Researcher: A phenylalanine sits on the first strand of our target, a xylose isomerase-like TIM barrel domain-containing protein from a Clostridia bacterium.

The target sequence is: MSTQFKLGINAGFAINRFPEPEVWLRIVGKELGLKYVQFVIDLLNPFLPKIVIDREVEKIKKNAVKYDIKIDTTFTGAFTRINHLMHPDNLQRKVWLGWFKRWFKISADLGARGSGGHFGENLLDHK

The starting minibinder, our first reference, is: SKIETRILFLDVDDLDLPKDEKKEEIKEAFKKAFAQLGIKVTVTIDENGKMTITSDNPNVTIDTN

Computed backbone of the complex, before any changes:
Amino acid sequence: MSTQFKLGINAGFAINRFPEPEVWLRIVGKELGLKYVQFVIDLLNPFLPKIVIDREVEKIKKNAVKYDIKIDTTFTGAFTRINHLMHPDNLQRKVWLGWFKRWFKISADLGARGSGGHFGENLLDHK
Amino acid sequence: SKIETRILFLDVDDLDLPKDEKKEEIKEAFKKAFAQLGIKVTVTIDENGKMTITSDNPNVTIDTN
């Protein structure tokens, strides 16, 4: 078994620094010379209005093509440390299921082959 | 041949951009990331700034293109 590594970067460096996809994708492709990005929820929350999400996804896809970058995977990070899908309140579980459905659609629209994240413990009274 | 392809993603939240030193930061980040996988690598940068990464493991190759 041989393993070939390709090199990429998590987009976390852009949080609170480079909000526009044209900028952070140019940094990755032109300044760092990398071809793969792991996109992060911090840069696009799925609960934003659909018009905002669609516009941002279009910007990311356009600039990824421009700089020859693949959005290979997506990552939810610390936002999902709380186990939202195991929340004791049924209404919250339903809302968060909708949130994950939106996130997976965003991930697929970006062309990602998968999505990962931290998923927290059960929120039931476990001290 | 049986080749597994993996993508190694850097996680460098404090990358100071733009700077002339950003390639050296990335070089050290990759050495650290591979070390966490138990893989020792040698990272070289030629006079044109092109980075090459090689492993001491004969079953590992790193594509820097």

How do they meet?

Modeller: That phenylalanine, target F5, lies on a strand that pairs with the binder's first and fourth strands, while the binder's helix covers target F5, L7, L32 and L34. All structures and outcomes here are computed, with no experiment to confirm them.

Researcher: What does K2→I/R6→V do to the binder?

Modeller: It scores level with the reference. Loop position 2 keeps its backbone hydrogen bond to target S2. On the first strand, valine rests against target T3 and F5 and pairs with Q4 and K6, as arginine does. Backbone pairing probably explains the tolerance. Neither edit is kept.

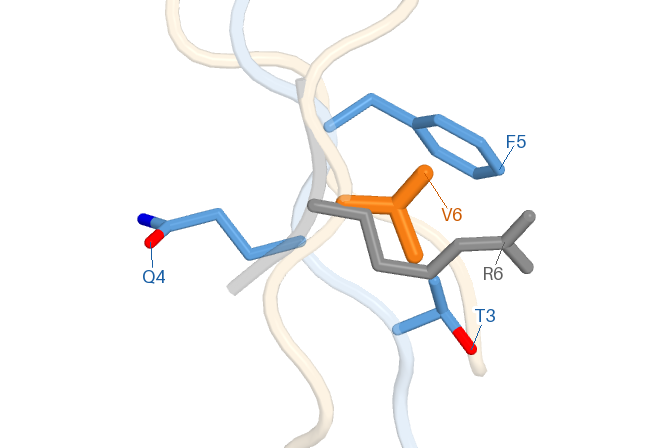
Binder R6→V near target T3, Q4 and F5, with the old side chain gray, the new one orange and target residues blue. Only one of the repeated predictions is pictured each time, with dashes for its possible hydrogen bonds; the text follows the consensus of the predictions, so the two can differ.

Researcher: And F34→R, in the helix?

Modeller: That candidate comes out far behind in the prediction. Binder F34 lies against target F5 and L7; with arginine, the binder cannot be placed reliably. A charge likely suits this greasy patch poorly.

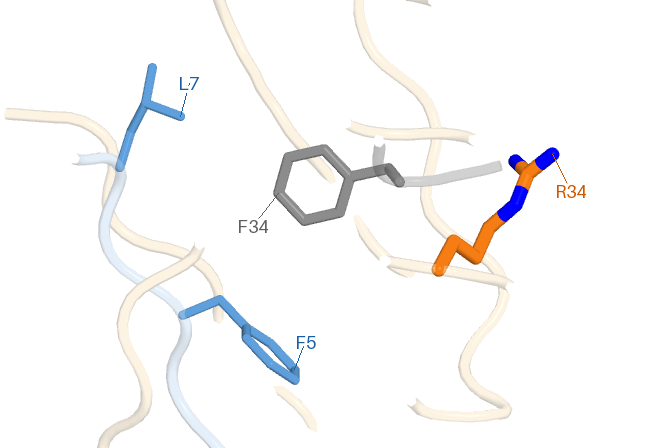
Binder F34→R beside target F5 and L7.

Researcher: What about F9→L/V60→P, on the first and fourth strands?

Modeller: It scores far below the reference. Binder F9 touches target G8, I9, Y36, V37, Q38 and D72, and binder V60 meets target F5. The candidate has no dependable arrangement. Leucine offers less surface and proline can disrupt a strand, so either could be responsible.

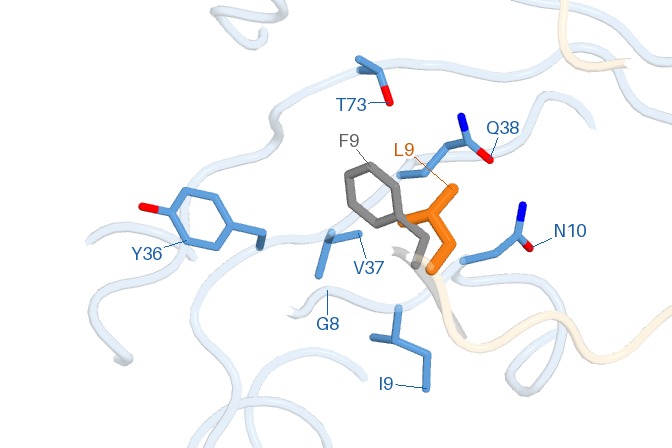
Binder F9→L among target G8, I9, Y36, V37 and Q38.

Researcher: And F9→K alone?

Modeller: It also falls far behind. The ring's broad contact gives way to an uncertain placement, suggesting that a flexible, charged chain cannot replace it, even with the acidic target D72 nearby.

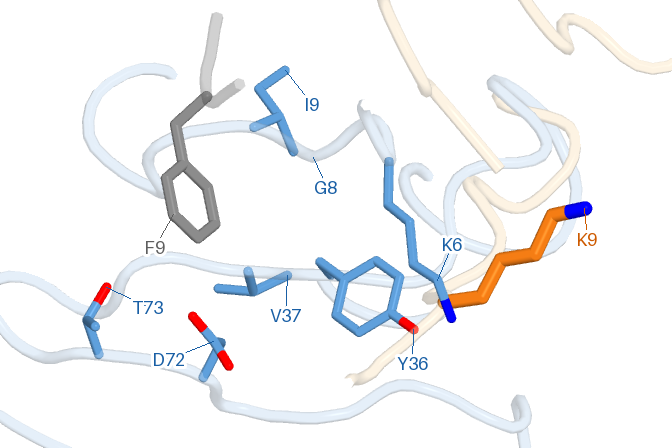
Binder F9→K, overlaid on the reference pose, near target G8, I9, Y36 and D72.

Researcher: How does M51→L fare, on the third strand?

Modeller: It comes out ahead and becomes the reference. Neither side chain touches the target consistently here, but binder V12 gains a backbone hydrogen bond with target F13, and binder D16 meets target F18. The benefit may be indirect, through the binder's own packing.

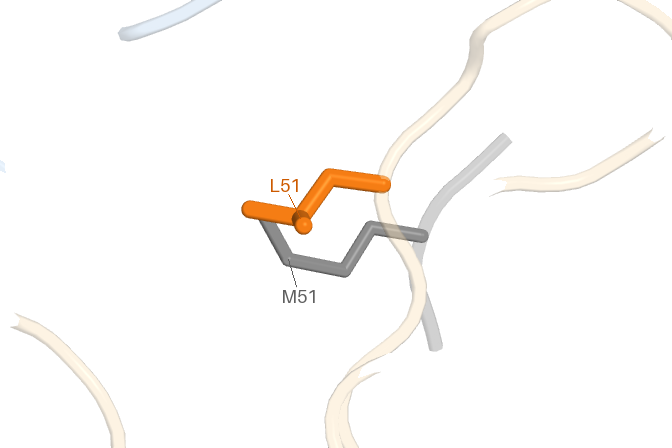
Binder M51→L, with no target residue close enough to draw.

Researcher: What of K23→R, in the helix?

Modeller: This scores above the reference and is carried forward. Lysine has no lasting contact, whereas arginine leans on target E31 and hydrogen-bonds to its backbone, plausibly thanks to its longer reach. Binder K19 and K22 also settle against that glutamate, with K22 trading target L32 for I27.

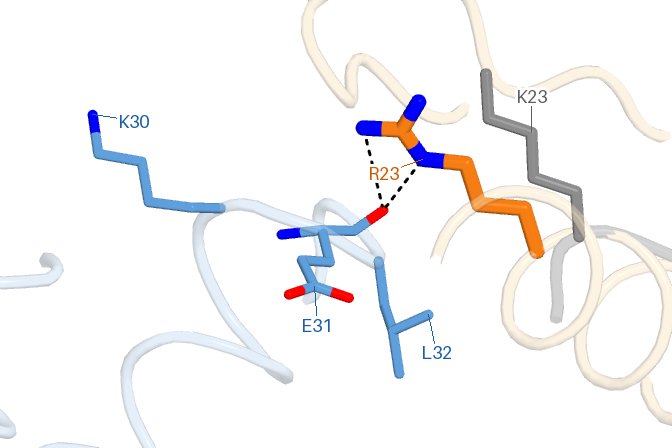
Binder K23→R beside target K30, E31 and L32.

Researcher: And K22→R/E25→I, in the same helix?

Modeller: The pair comes out ahead in the prediction, and both join the reference. Arginine keeps lysine's contacts with target I27 and E31, including the salt bridge, while position 25 has no regular partner before or after. Binder R6 picks up target T3, but the contacts neither explain the gain clearly nor show which edit earns it.

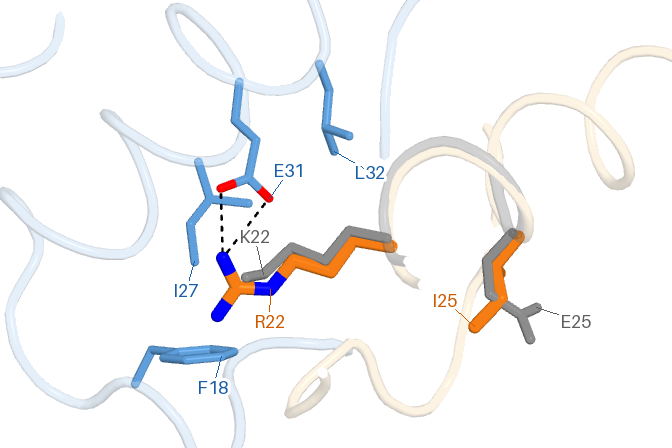
Binder K22→R/E25→I with target F18, I27, E31 and L32.

Researcher: What happens with R22→Q?

Modeller: It scores below the reference. Neutral glutamine gives up the salt bridge to target E31 and the packing against I27 and E31, and binder K19 leaves that glutamate too. Charge, length or both seem to matter.

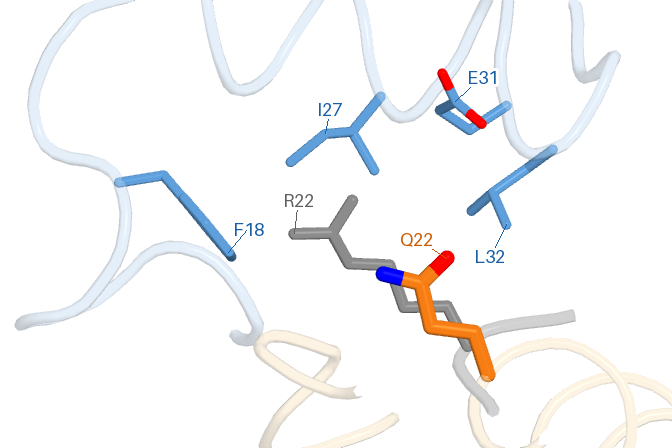
Binder R22→Q with target F18, I27, E31 and L32.

Researcher: And L8→I, on the first strand?

Modeller: The prediction is essentially unchanged, so leucine stays. Both residues pair through the backbone with target K6 and G8. Isoleucine adds a contact with target F5, to no evident benefit.

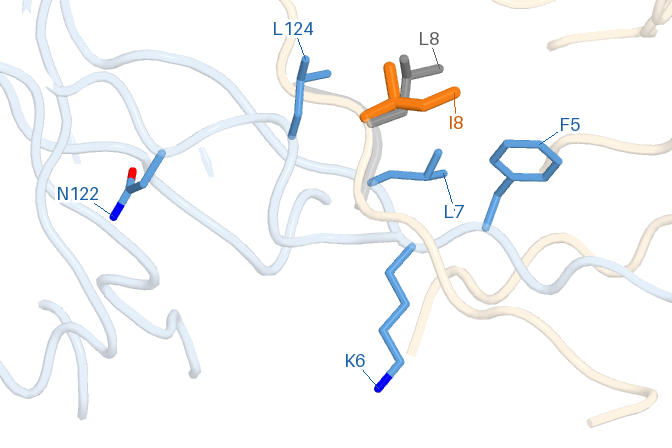
Binder L8→I near target F5, K6 and L7.

Researcher: How about D16→Y/L51→K?

Modeller: That candidate lands far behind. In the binder's loop, tyrosine keeps aspartate's contact with target R17 but loses F18. Binder L51, which in the current reference rests on target G33 and L34, becomes a lysine that instead hydrogen-bonds to the backbone of target L32. Losing nonpolar packing may be costly, though the two edits cannot be separated.

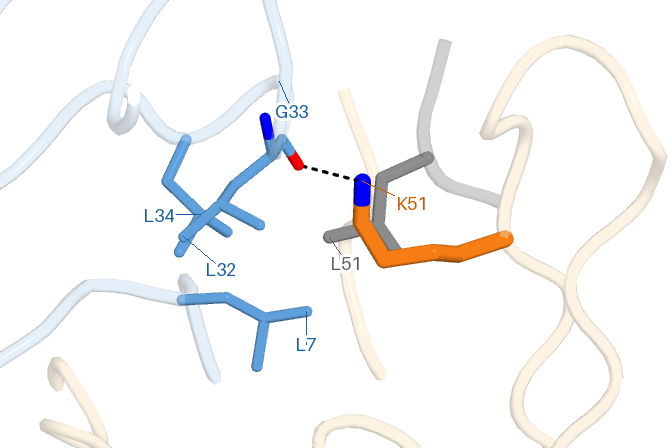
Binder L51→K near target L7, L32, G33 and L34.

Researcher: What does R6→F/I7→Y do on the first strand?

Modeller: It scores far below the reference. The binder shifts: position 6 pairs with target K6 and G8 instead of Q4 and K6. Position 7 leaves target K6 and Y36 for G8, I9 and Q38, and hydrogen-bonds to D72 and T73. The strand seems to slip two residues, putting tyrosine about where binder F9 normally sits. Neither edit can be singled out.

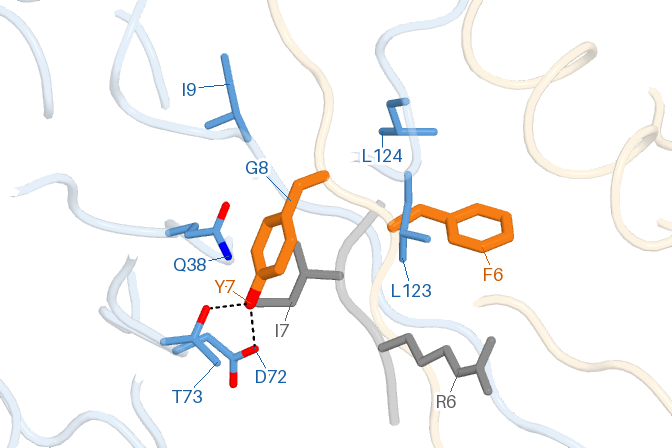
Binder R6→F/I7→Y, with the reference overlaid on the candidate's pose, near target G8, I9, Q38, D72 and T73.

Researcher: And L10→F, further along?

Modeller: It comes out far behind in the prediction. Backbone pairing with target G8 and N10 survives, and the ring adds packing against G8, I9 and L34. Yet binder T5 and V12 lose their hydrogen bonds to target Q4 and F13, respectively. The extra bulk may unsettle the wider interface.

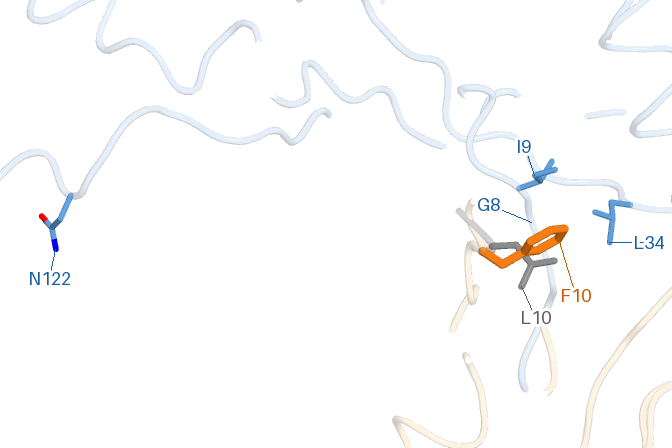
Binder L10→F beside target G8, I9 and L34.

Researcher: What about I53→V, on the third strand?

Modeller: It roughly ties with the reference and is not adopted. Valine still reaches target L7, which binder L8 and T64 now also touch, so a slightly smaller nonpolar residue appears sufficient.

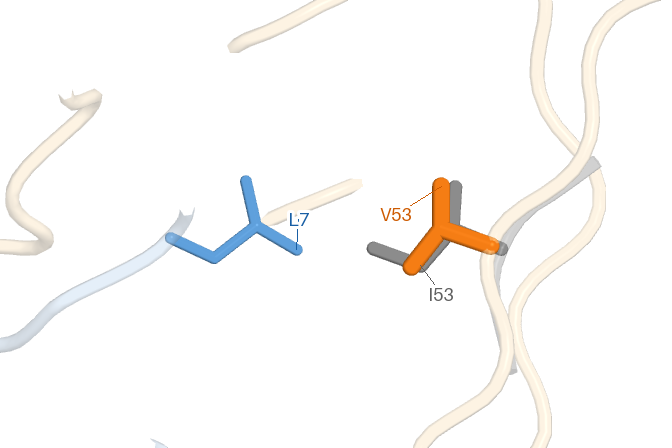
Binder I53→V beside target L7.

Researcher: How does R23→V fare?

Modeller: Valine comes out behind. It only grazes target E31, and its side chain cannot donate arginine's hydrogen bond to that backbone. This fits a need for both reach and a donor, with lysine apparently less well shaped for the job.

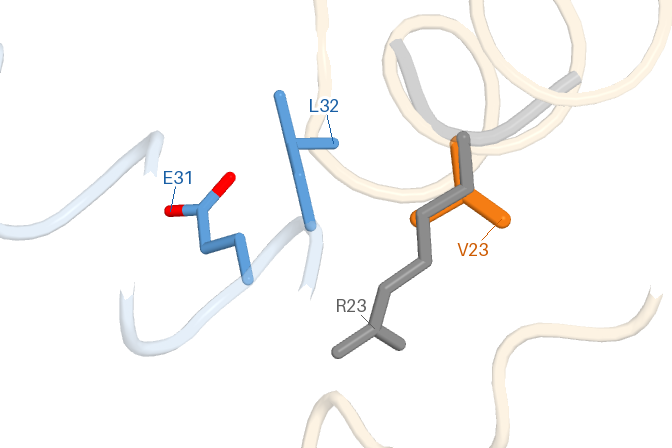
Binder R23→V near target E31 and L32.

Researcher: And A33→V, in the helix?

Modeller: It scores about the same, and alanine remains. Neither residue holds a contact with the target, which probably explains the indifference despite small packing changes along the binder's first strand.

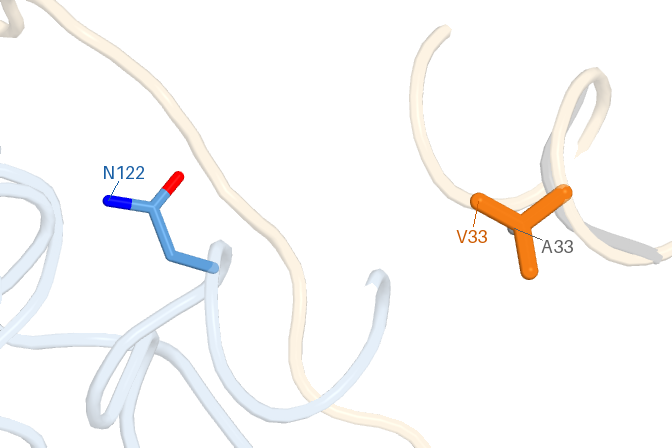
Binder A33→V with target N122.

Researcher: What does R22→T give?

Modeller: A candidate far below the reference. Threonine merely brushes target L32, losing the I27 packing and the E31 salt bridge. Binder D16 gains a salt bridge with target R17, but binder V12 loses its bond to target F13. Threonine's shortness and low helix preference may explain why it costs more than glutamine.

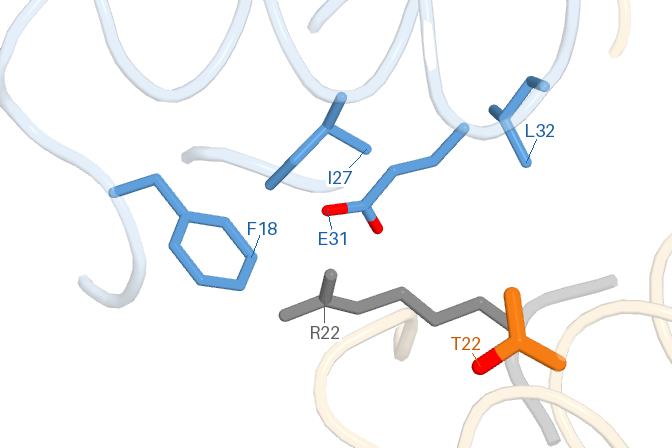
Binder R22→T with target F18, I27, E31 and L32.

Researcher: Which design is best overall?

Modeller: The one carrying K22→R/K23→R/E25→I/M51→L. It scores far above the start, with a confidently predicted interface.

Its sequence is: SKIETRILFLDVDDLDLPKDERREIIKEAFKKAFAQLGIKVTVTIDENGKLTITSDNPNVTIDTN

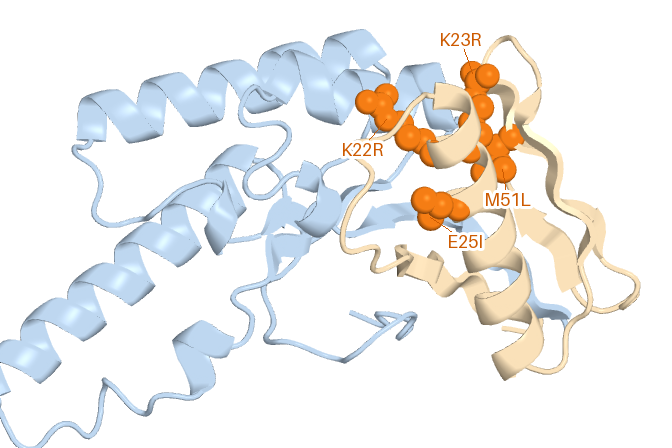
The whole final complex, with the target pale blue, the binder pale orange and side chains that differ from the start as orange spheres.

Researcher: So what does this target want from a binder?

Modeller: The predictions favor backbone pairing on both sides of the target's first strand, with nonpolar cover for its side chains. They prefer phenylalanine at binder position 34, over target F5 and L7, and at binder position 9, against target I9 and Y36. Near target E31 they favor arginine at binder positions 22 and 23, one for a salt bridge and one for a hydrogen bond to the backbone, although the gain at 22 comes only alongside E25→I. Leucine is favored at binder position 51.

They tolerate the modest edits at binder positions 2, 6, 8, 33 and 53. They argue against positive charge at 9 or 34, shorter neutral residues at 22 or 23, and a bulky ring at 10. The pairs F9→L/V60→P, D16→Y/L51→K and R6→F/I7→Y are also disfavored, the last despite making new hydrogen bonds.